# Recognition of a Lentzea alpha/beta hydrolase by a helical minibinder

The target was an alpha/beta hydrolase from Lentzea, possibly a single domain of the full protein. Its site was a largely nonpolar surface formed by two helical stretches, with polar residues at the margins.

Target sequence: MEVPGWLAVLLHGERIAFGLKTAGVPVVLTDDIAAAVESSSLPVVLIGHFTGAPAAVRHAQTHSGLAALVLVSPVLGMWDGASDELADLMDEVSSGPSLGSLPTLWLHGADDEIVPISDTRAGTGRIRGSAFEEQVVAGLLTDGAAVARILQFVRGL

Starting sequence of the 67-residue minibinder: SNPAYDLFRNLAEELQIDLLRDVVAKSRGASYAELIELTREVRARSKDPKEKDDMQFIIDLLKGLAQ

In silico complex, binder last:
């Protein structure tokens, strides 16, 4: 059975974007989320990778129209490397509403030393809604594994 | 049609991994597991770090879909 068409919109994550595109998913890699979502005739899955995750969550908190949200090794809650601008957005996300019924996938490696999972869990705990799915892999989450899990998650919707 | 092979071929071609050309030509009927193992063997021979990373990406993606 062929999976219904959907558009992947990503902030950062060139390798994940490449994998999805090669697997047959149309992809927009952009900083302008609202424009990409507004112009799409397909159901949109918004994917926030690493430092792109706060902007993706903020869009989901302030707009309707997404089919799902995916967070890959997301910088949420706290992160030592955050610029002032990123930290402000992370605070805005933490003060925002829960994700409600929006299907959401959080992917993370248990041993991630760049974005420790405990830092992200503090952030996701504040915003998770009723359709929030956590998938933690042993060790490190690689880009190829992330692509596979995203494809399987969307197929299950 | 073989969706594991189709994805593998597309990845190898889009990443322009010349070392995988023989595998692409010979593996039309291969399973996910066979493609993973063949790619591991070719990766071990590569001396180019970018090429090795590209092949590791293929391995990890196919492993995820094999489940």
């Amino acid at each position: 059975m062929e999976v219904p068409g959907w558009l992947a919109v990503l902030l950062h994550g060139e390798r994940i974007a490449f994998g999805l595109k090669t697997a047959g998913v149309p992809v927009v890699l952009t900083d302008d989320i609202a424009a990409a979502v507004e112009s799409s005739s397909l159901p949109v899955v918004l994917i926030g990778h690493f430092t792109g995750a706060p902007a993706a969550v903020r869009h989901a908190q302030t707009h309707s129209g997404l089919a799902a949200l995916v967070l890959v090794s997301p910088v949420l809650g706290m992160w030592d490397g955050a610029s002032d601008e990123l930290a402000d957005l992370m605070d805005e996300v933490s003060s925002g509403p829960s994700l409600g019924s929006l299907p959401t996938l959080w992917l993370h490696g248990a041993d991630d030393e760049i974005v420790p999972i405990s830092d992200t869990r503090a952030g996701t705990g504040r915003i998770r809604g009723s359709a929030f799915e956590e998938q933690v892999v042993a060790g490190l989450l690689t880009d190829g594994a992330a692509v596979a899990r995203i494809l399987q998650f969307v197929r299950g919707l | 049609s073989n969706p594991a092979y189709d994805l593998f071929r597309n990845l190898a071609e889009e990443l322009q991994i010349d070392l995988l050309r023989d595998v692409v030509a010979k593996s039309r009927g291969a399973s996910y597991a066979e493609l993973i193992e063949l790619t591991r063997e070719v990766r071990a021979r590569s001396k180019d770090p970018k090429e090795k990373d590209d092949m590791q990406f293929i391995i990890d993606l196919l492993k995820g879909l094999a489940q």

One stretch of the target supplied Arg15, Phe18, Gly19, Thr22 and Ala23. The other, preceded by the loop residue Thr142, supplied Asp143, Gly144, Ala145, Val147, Ala148, Leu151 and Gln152. The binder faced them with its helices 1 and 4.

Nothing here was measured; every structure and outcome is a computed prediction. Each trial compared one mutation with the reference, the best design up to that point.

## Helix 4 and the Thr142–Gln152 stretch

In trial 1, Asp60→Glu in binder helix 4 lowered predicted affinity. Aspartate had hydrogen-bonded to target Thr142 while resting against Thr142 and Gly144. Glutamate kept the packing and the charge but lost the hydrogen bond, suggesting that its extra methylene carried the carboxylate out of position.

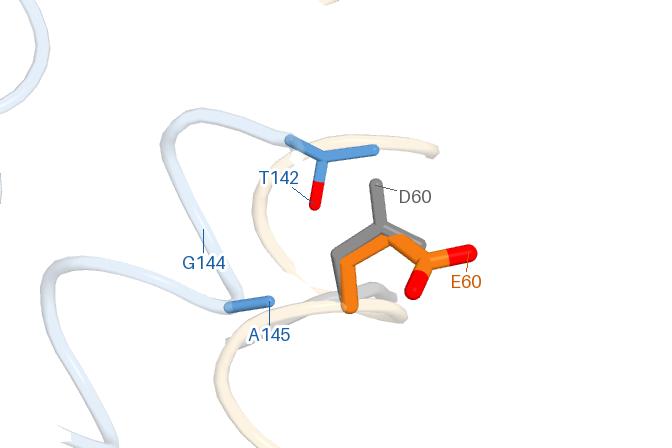
Asp60→Glu, with the old side chain in gray, the new one in orange, and target Thr142, Gly144 and Ala145 in blue. In every panel, a dashed line is a polar contact in that particular model; some don't hold up in repeat predictions, and the text doesn't count them.

Leu61→Ile, at the next binder position, left predicted affinity about the same in trial 2. Leucine had covered target Gly144, Val147 and Ala148, whereas its isomer missed Ala148. Binder Leu7 also ceased to pack against target Thr22, as did binder Asp60 against target Thr142. These losses appeared tolerable, but the reference kept leucine.

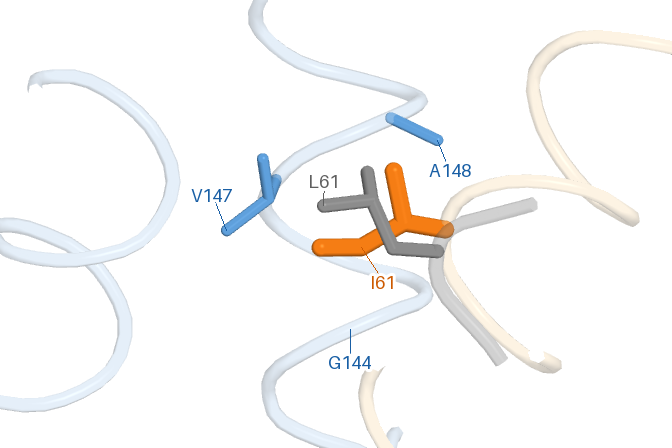
Leu61→Ile beside target Gly144, Val147 and Ala148.

Trial 3, Gly64→Trp near the end of helix 4, was predicted to be very harmful. The glycine backbone had formed a hydrogen bond with target Gln152, and the variant could not be placed reliably on the target. So close an approach of the main chain probably left no room for an indole ring.

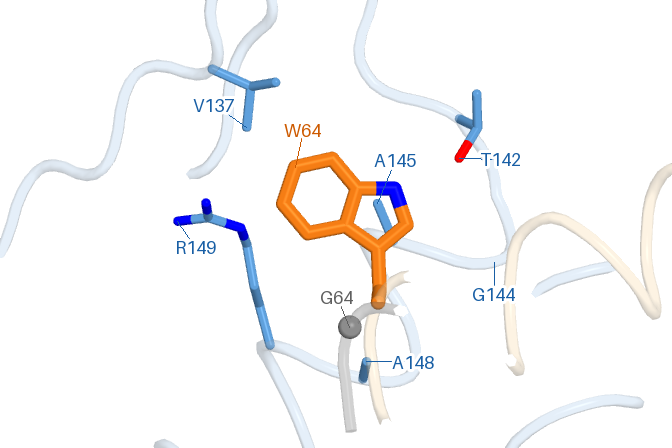
Gly64→Trp with target Val137, Thr142, Gly144, Ala145, Ala148 and Arg149.

## Helices 2 and 3, behind the binding face

With Lys26→Asn in binder helix 2, predicted affinity rose in trial 4. Neither the long, positive lysine nor the short, neutral asparagine made a lasting contact with the target, so the contacts did not explain the gain. The variant became the reference.

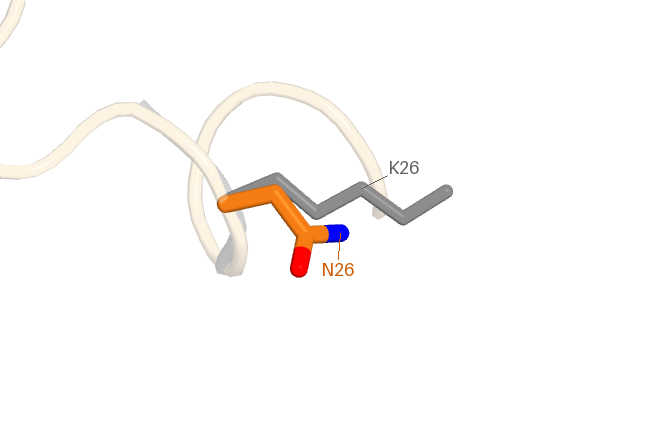
Lys26→Asn, with no target residue near enough to draw.

Trial 5 added Leu38→Lys in helix 3, which was predicted to be helpful. This position also had no stable target contact before or after. Exchanging a nonpolar side chain for a charged one may have suited the binder's own surface. Lys38 was carried forward with Asn26.

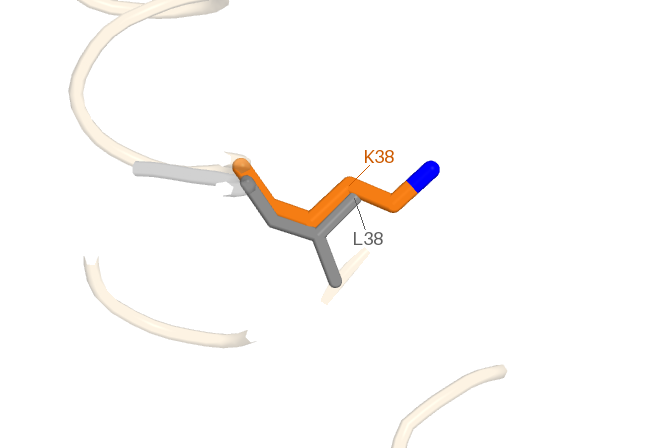
Leu38→Lys, with the target too distant to appear.

Ile36→Thr, in the same helix, raised predicted affinity in trial 6. Threonine kept the branched shape of isoleucine in a smaller, more polar form, and neither consistently touched the target. Any benefit was presumably indirect, perhaps through the binder's fold. The reference now held Asn26, Thr36 and Lys38.

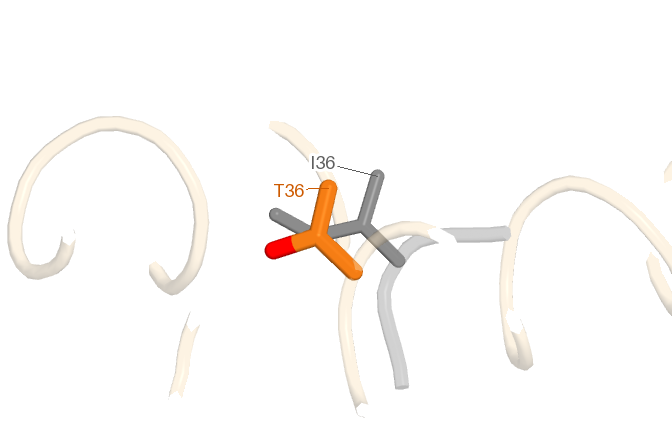
Ile36→Thr, with no target residue in drawing range.

## The C-terminus and the nonpolar centre

In trial 7, Gln67→Ser at the binder's C-terminus was predicted to be harmless, though no better. Both polar residues only grazed target Gln152, so shortening the side chain apparently sacrificed little. The reference was unchanged.

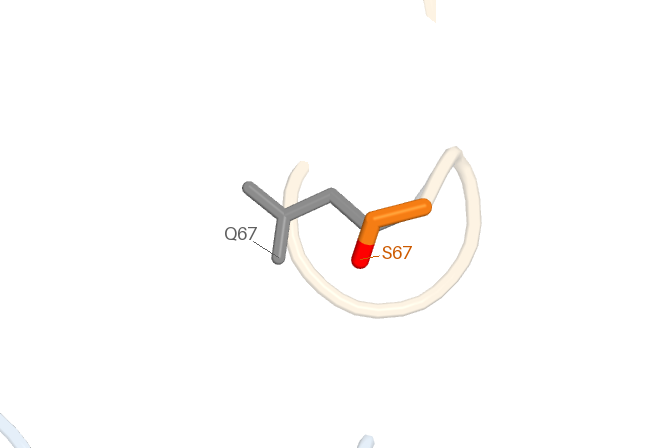
Gln67→Ser, with no target residue close enough to show.

Predicted affinity held roughly level when trial 8 introduced Leu61→Phe in helix 4. The ring retained leucine's contacts with target Gly144, Val147 and Ala148 and extended to Gly19 and Leu151. Together with the isoleucine result, this suggested a position that accepted several nonpolar shapes without rewarding wider coverage. Leucine stayed.

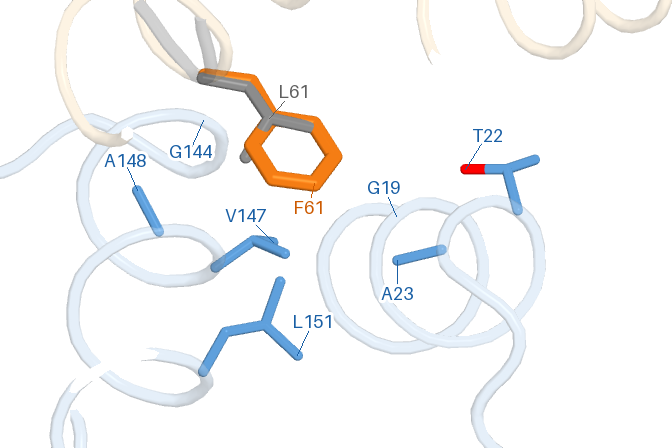
Leu61→Phe among target Gly19, Thr22, Ala23, Gly144, Val147, Ala148 and Leu151.

Phe57→Lys, a turn earlier in helix 4, made predicted affinity fall sharply in trial 9. Phenylalanine had bridged the site, lying against target Arg15, Phe18 and Gly19 on one side and Asp143, Gly144 and Val147 on the other. With lysine, no dependable binding arrangement emerged. Glycines leave shallow hollows on a helix, and a flexible, charged chain was probably a poor substitute for the flat ring that covered them.

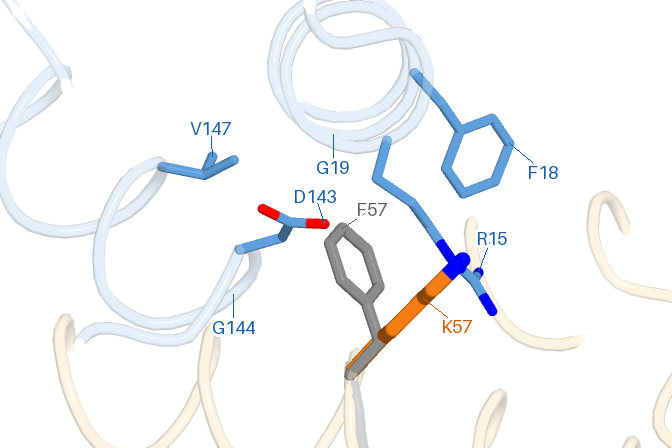
Phe57→Lys laid onto the reference pose, with target Arg15, Phe18, Gly19, Asp143, Gly144 and Val147.

Trial 10, Leu11→Tyr in binder helix 1, was predicted to be harmful. Tyrosine preserved leucine's packing against target Phe18 and Thr22, and also reached Gly19 and hydrogen-bonded to its backbone. However, binder Leu7 lost contact with target Thr22. The larger ring may have disturbed neighbouring packing by more than the new bond could repay.

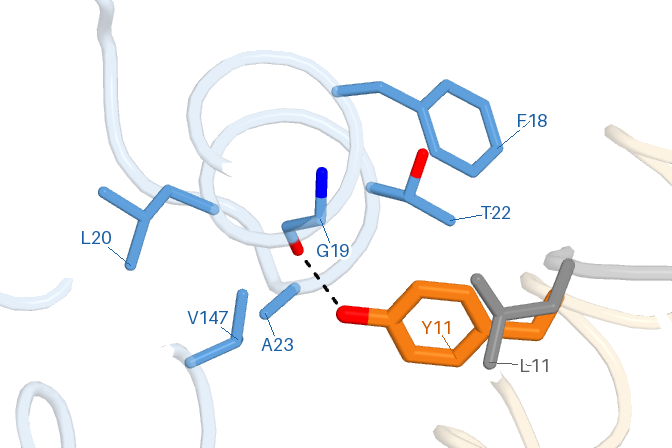
Leu11→Tyr near target Phe18, Gly19, Leu20, Thr22, Ala23 and Val147.

## The edge at target Arg15

The charge reversal Asp53→Lys in helix 4 made little difference to predicted affinity in trial 11. Aspartate had merely brushed target Arg15, and lysine found no regular partner on the target. The position seemed too peripheral for its charge to matter much, and the mutation was not retained.

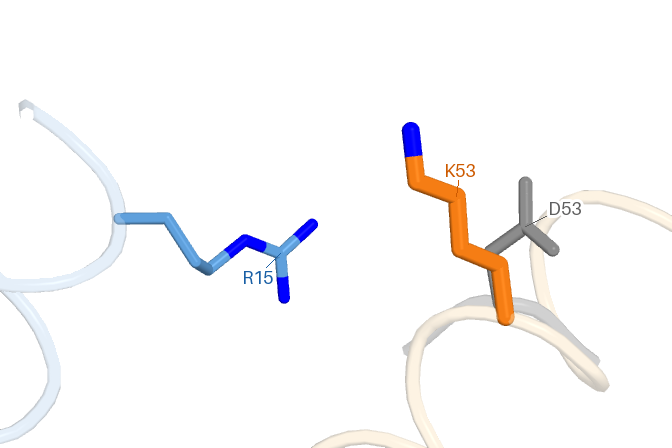
Asp53→Lys and target Arg15.

With the adjacent mutation Asp54→Ile, predicted affinity fell steeply in trial 12. Aspartate had formed a salt bridge with target Arg15, which the uncharged isoleucine scarcely reached. Binder Asp53 took up a salt bridge to that arginine, while binder Phe57 lost contact with target Val147. The replacement bridge apparently could not compensate, suggesting that the placement of the charge mattered.

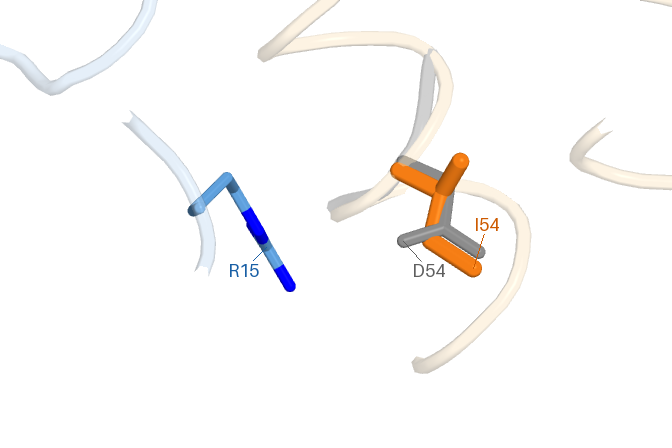
Asp54→Ile and target Arg15.

## Along the faces of helices 4 and 1

Trial 13 made the mutation Leu65→Val at the end of helix 4, and predicted affinity dropped greatly. In the reference, leucine lay against target Ala148, Leu151 and Gln152. Valine touched target Met1 and Ala148 and made a backbone hydrogen bond to Gln152, but missed Leu151. Binder Asp60 also stopped packing against target Thr142. Valine's shorter reach and weaker preference for helices may both have contributed.

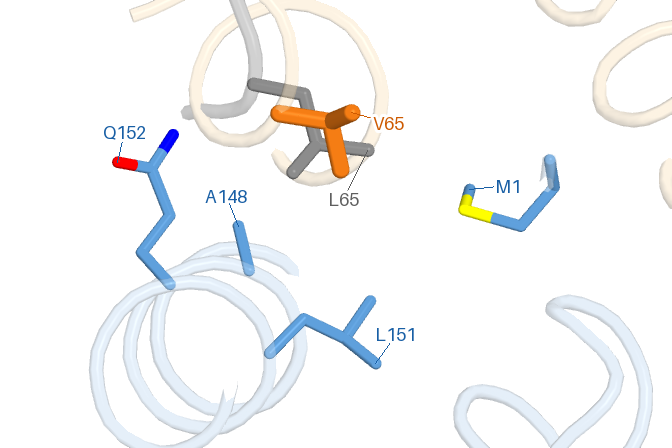
Leu65→Val with target Met1, Ala148, Leu151 and Gln152.

Gln67→Thr was predicted to be neutral in trial 14. Like glutamine and serine, threonine made only glancing contact with target Gln152, consistent with a binder terminus that contributed little to recognition. Glutamine remained.

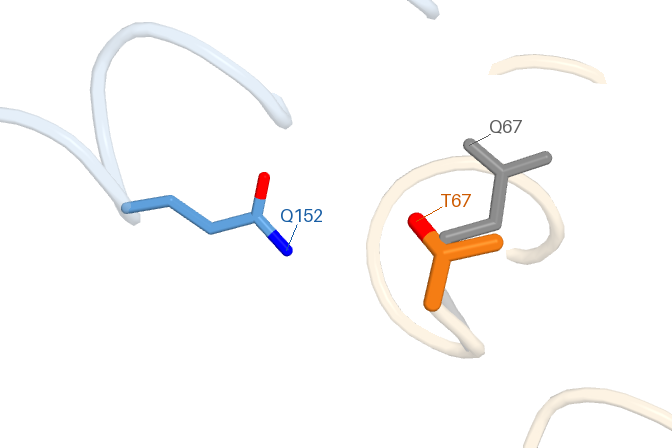
Gln67→Thr beside target Gln152.

In trial 15, Asp60→Tyr in helix 4 caused a large fall in predicted affinity. The mutation removed the carboxylate that had bonded to target Thr142, and the modelled complex was too uncertain for new contacts to be assigned. Since glutamate had also fared worse, the space beside target Thr142 and Gly144 seemed to suit a short hydrogen-bond acceptor.

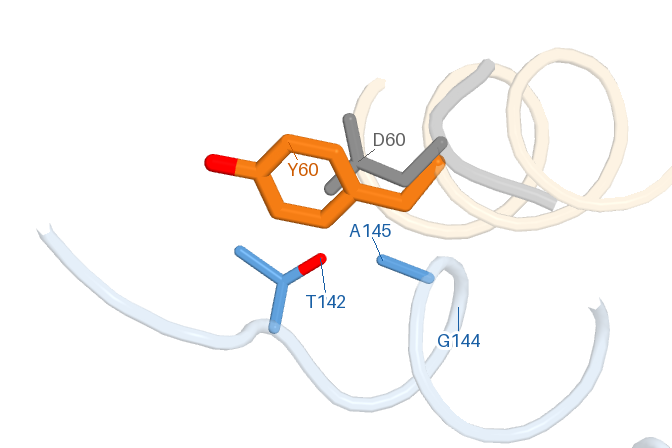
Asp60→Tyr superimposed on the reference pose, with target Thr142, Gly144 and Ala145.

Leu15→Tyr in binder helix 1 reduced predicted affinity in trial 16. Both side chains leaned on target Phe18. Tyrosine added a hydrogen bond to target Arg15, and binder Asp53 gained a salt bridge to the same arginine. These gains did not account for the decline, although tyrosine's bulk or polarity may have fitted less well than leucine.

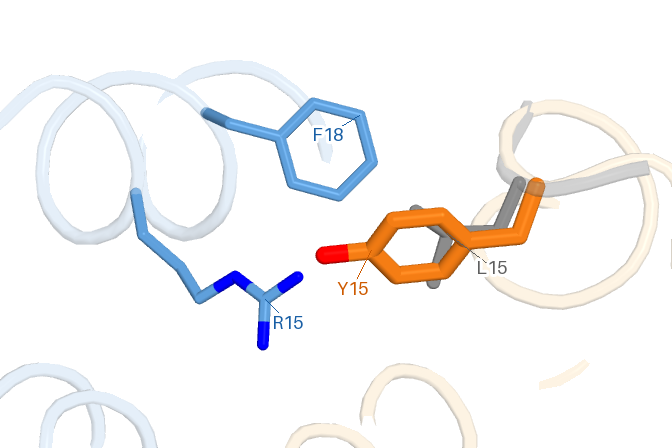
Binder Leu15→Tyr beside target Arg15 and Phe18.

Trial 17, Phe57→Val in helix 4, was predicted to be severely harmful. Whereas phenylalanine had spanned both helical stretches of the target, the valine variant had no trustworthy placement. Nonpolar character alone therefore seemed insufficient, and the lack of a broad ring could explain both the valine and lysine results.

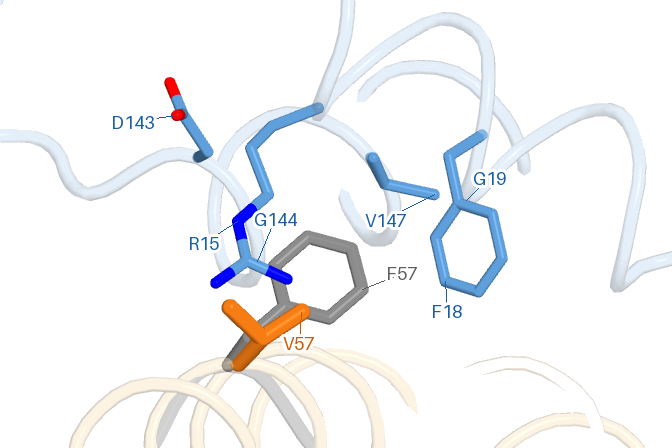
Phe57→Val overlaid on the reference pose, with target Arg15, Phe18, Gly19, Asp143, Gly144 and Val147.

## The interface as a whole

The best design was the reference established in trial 6, combining Lys26→Asn, Ile36→Thr and Leu38→Lys. It ranked far above the start in the predictions, and its interface was modelled with confidence.

Final sequence: SNPAYDLFRNLAEELQIDLLRDVVANSRGASYAELTEKTREVRARSKDPKEKDDMQFIIDLLKGLAQ

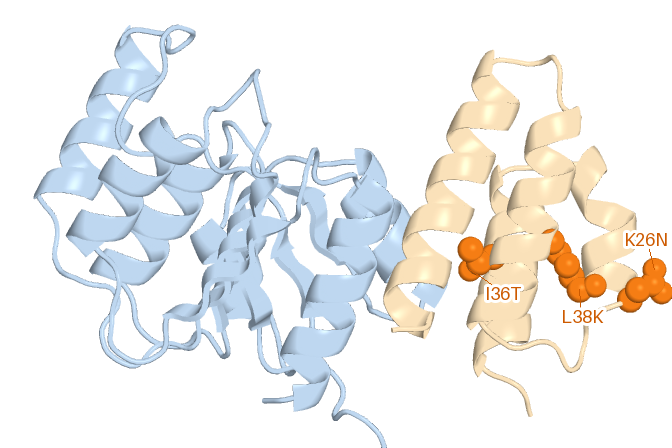
The final complex, with the target in pale blue, the binder in pale orange, and side chains that differ from the start as orange spheres.

Against this target, the predictions favored a nonpolar binder face centred on the broad ring of Phe57. Binder Leu7, Leu11, Glu14 and Leu15 together covered target Phe18, Thr22 and Ala23, while binder Leu65 reached target Leu151. Position 61 accepted leucine, isoleucine or phenylalanine. Around this centre, the favored polar links ran from binder Asp54 to target Arg15, from binder Asp60 to target Thr142, and from the backbone of binder Gly64 to target Gln152. Away from the interface, Asn26, Thr36 and Lys38 were preferred, and positions 53 and 67 were indifferent to the mutations tried.

The predictions argued against replacing the binder's ring at 57, removing the charge at 54, enlarging the side chain at 60, adding bulk at 64 or shortening the leucine at 65. They also favored leucine over tyrosine at 11 and 15, even though tyrosine offered new hydrogen bonds.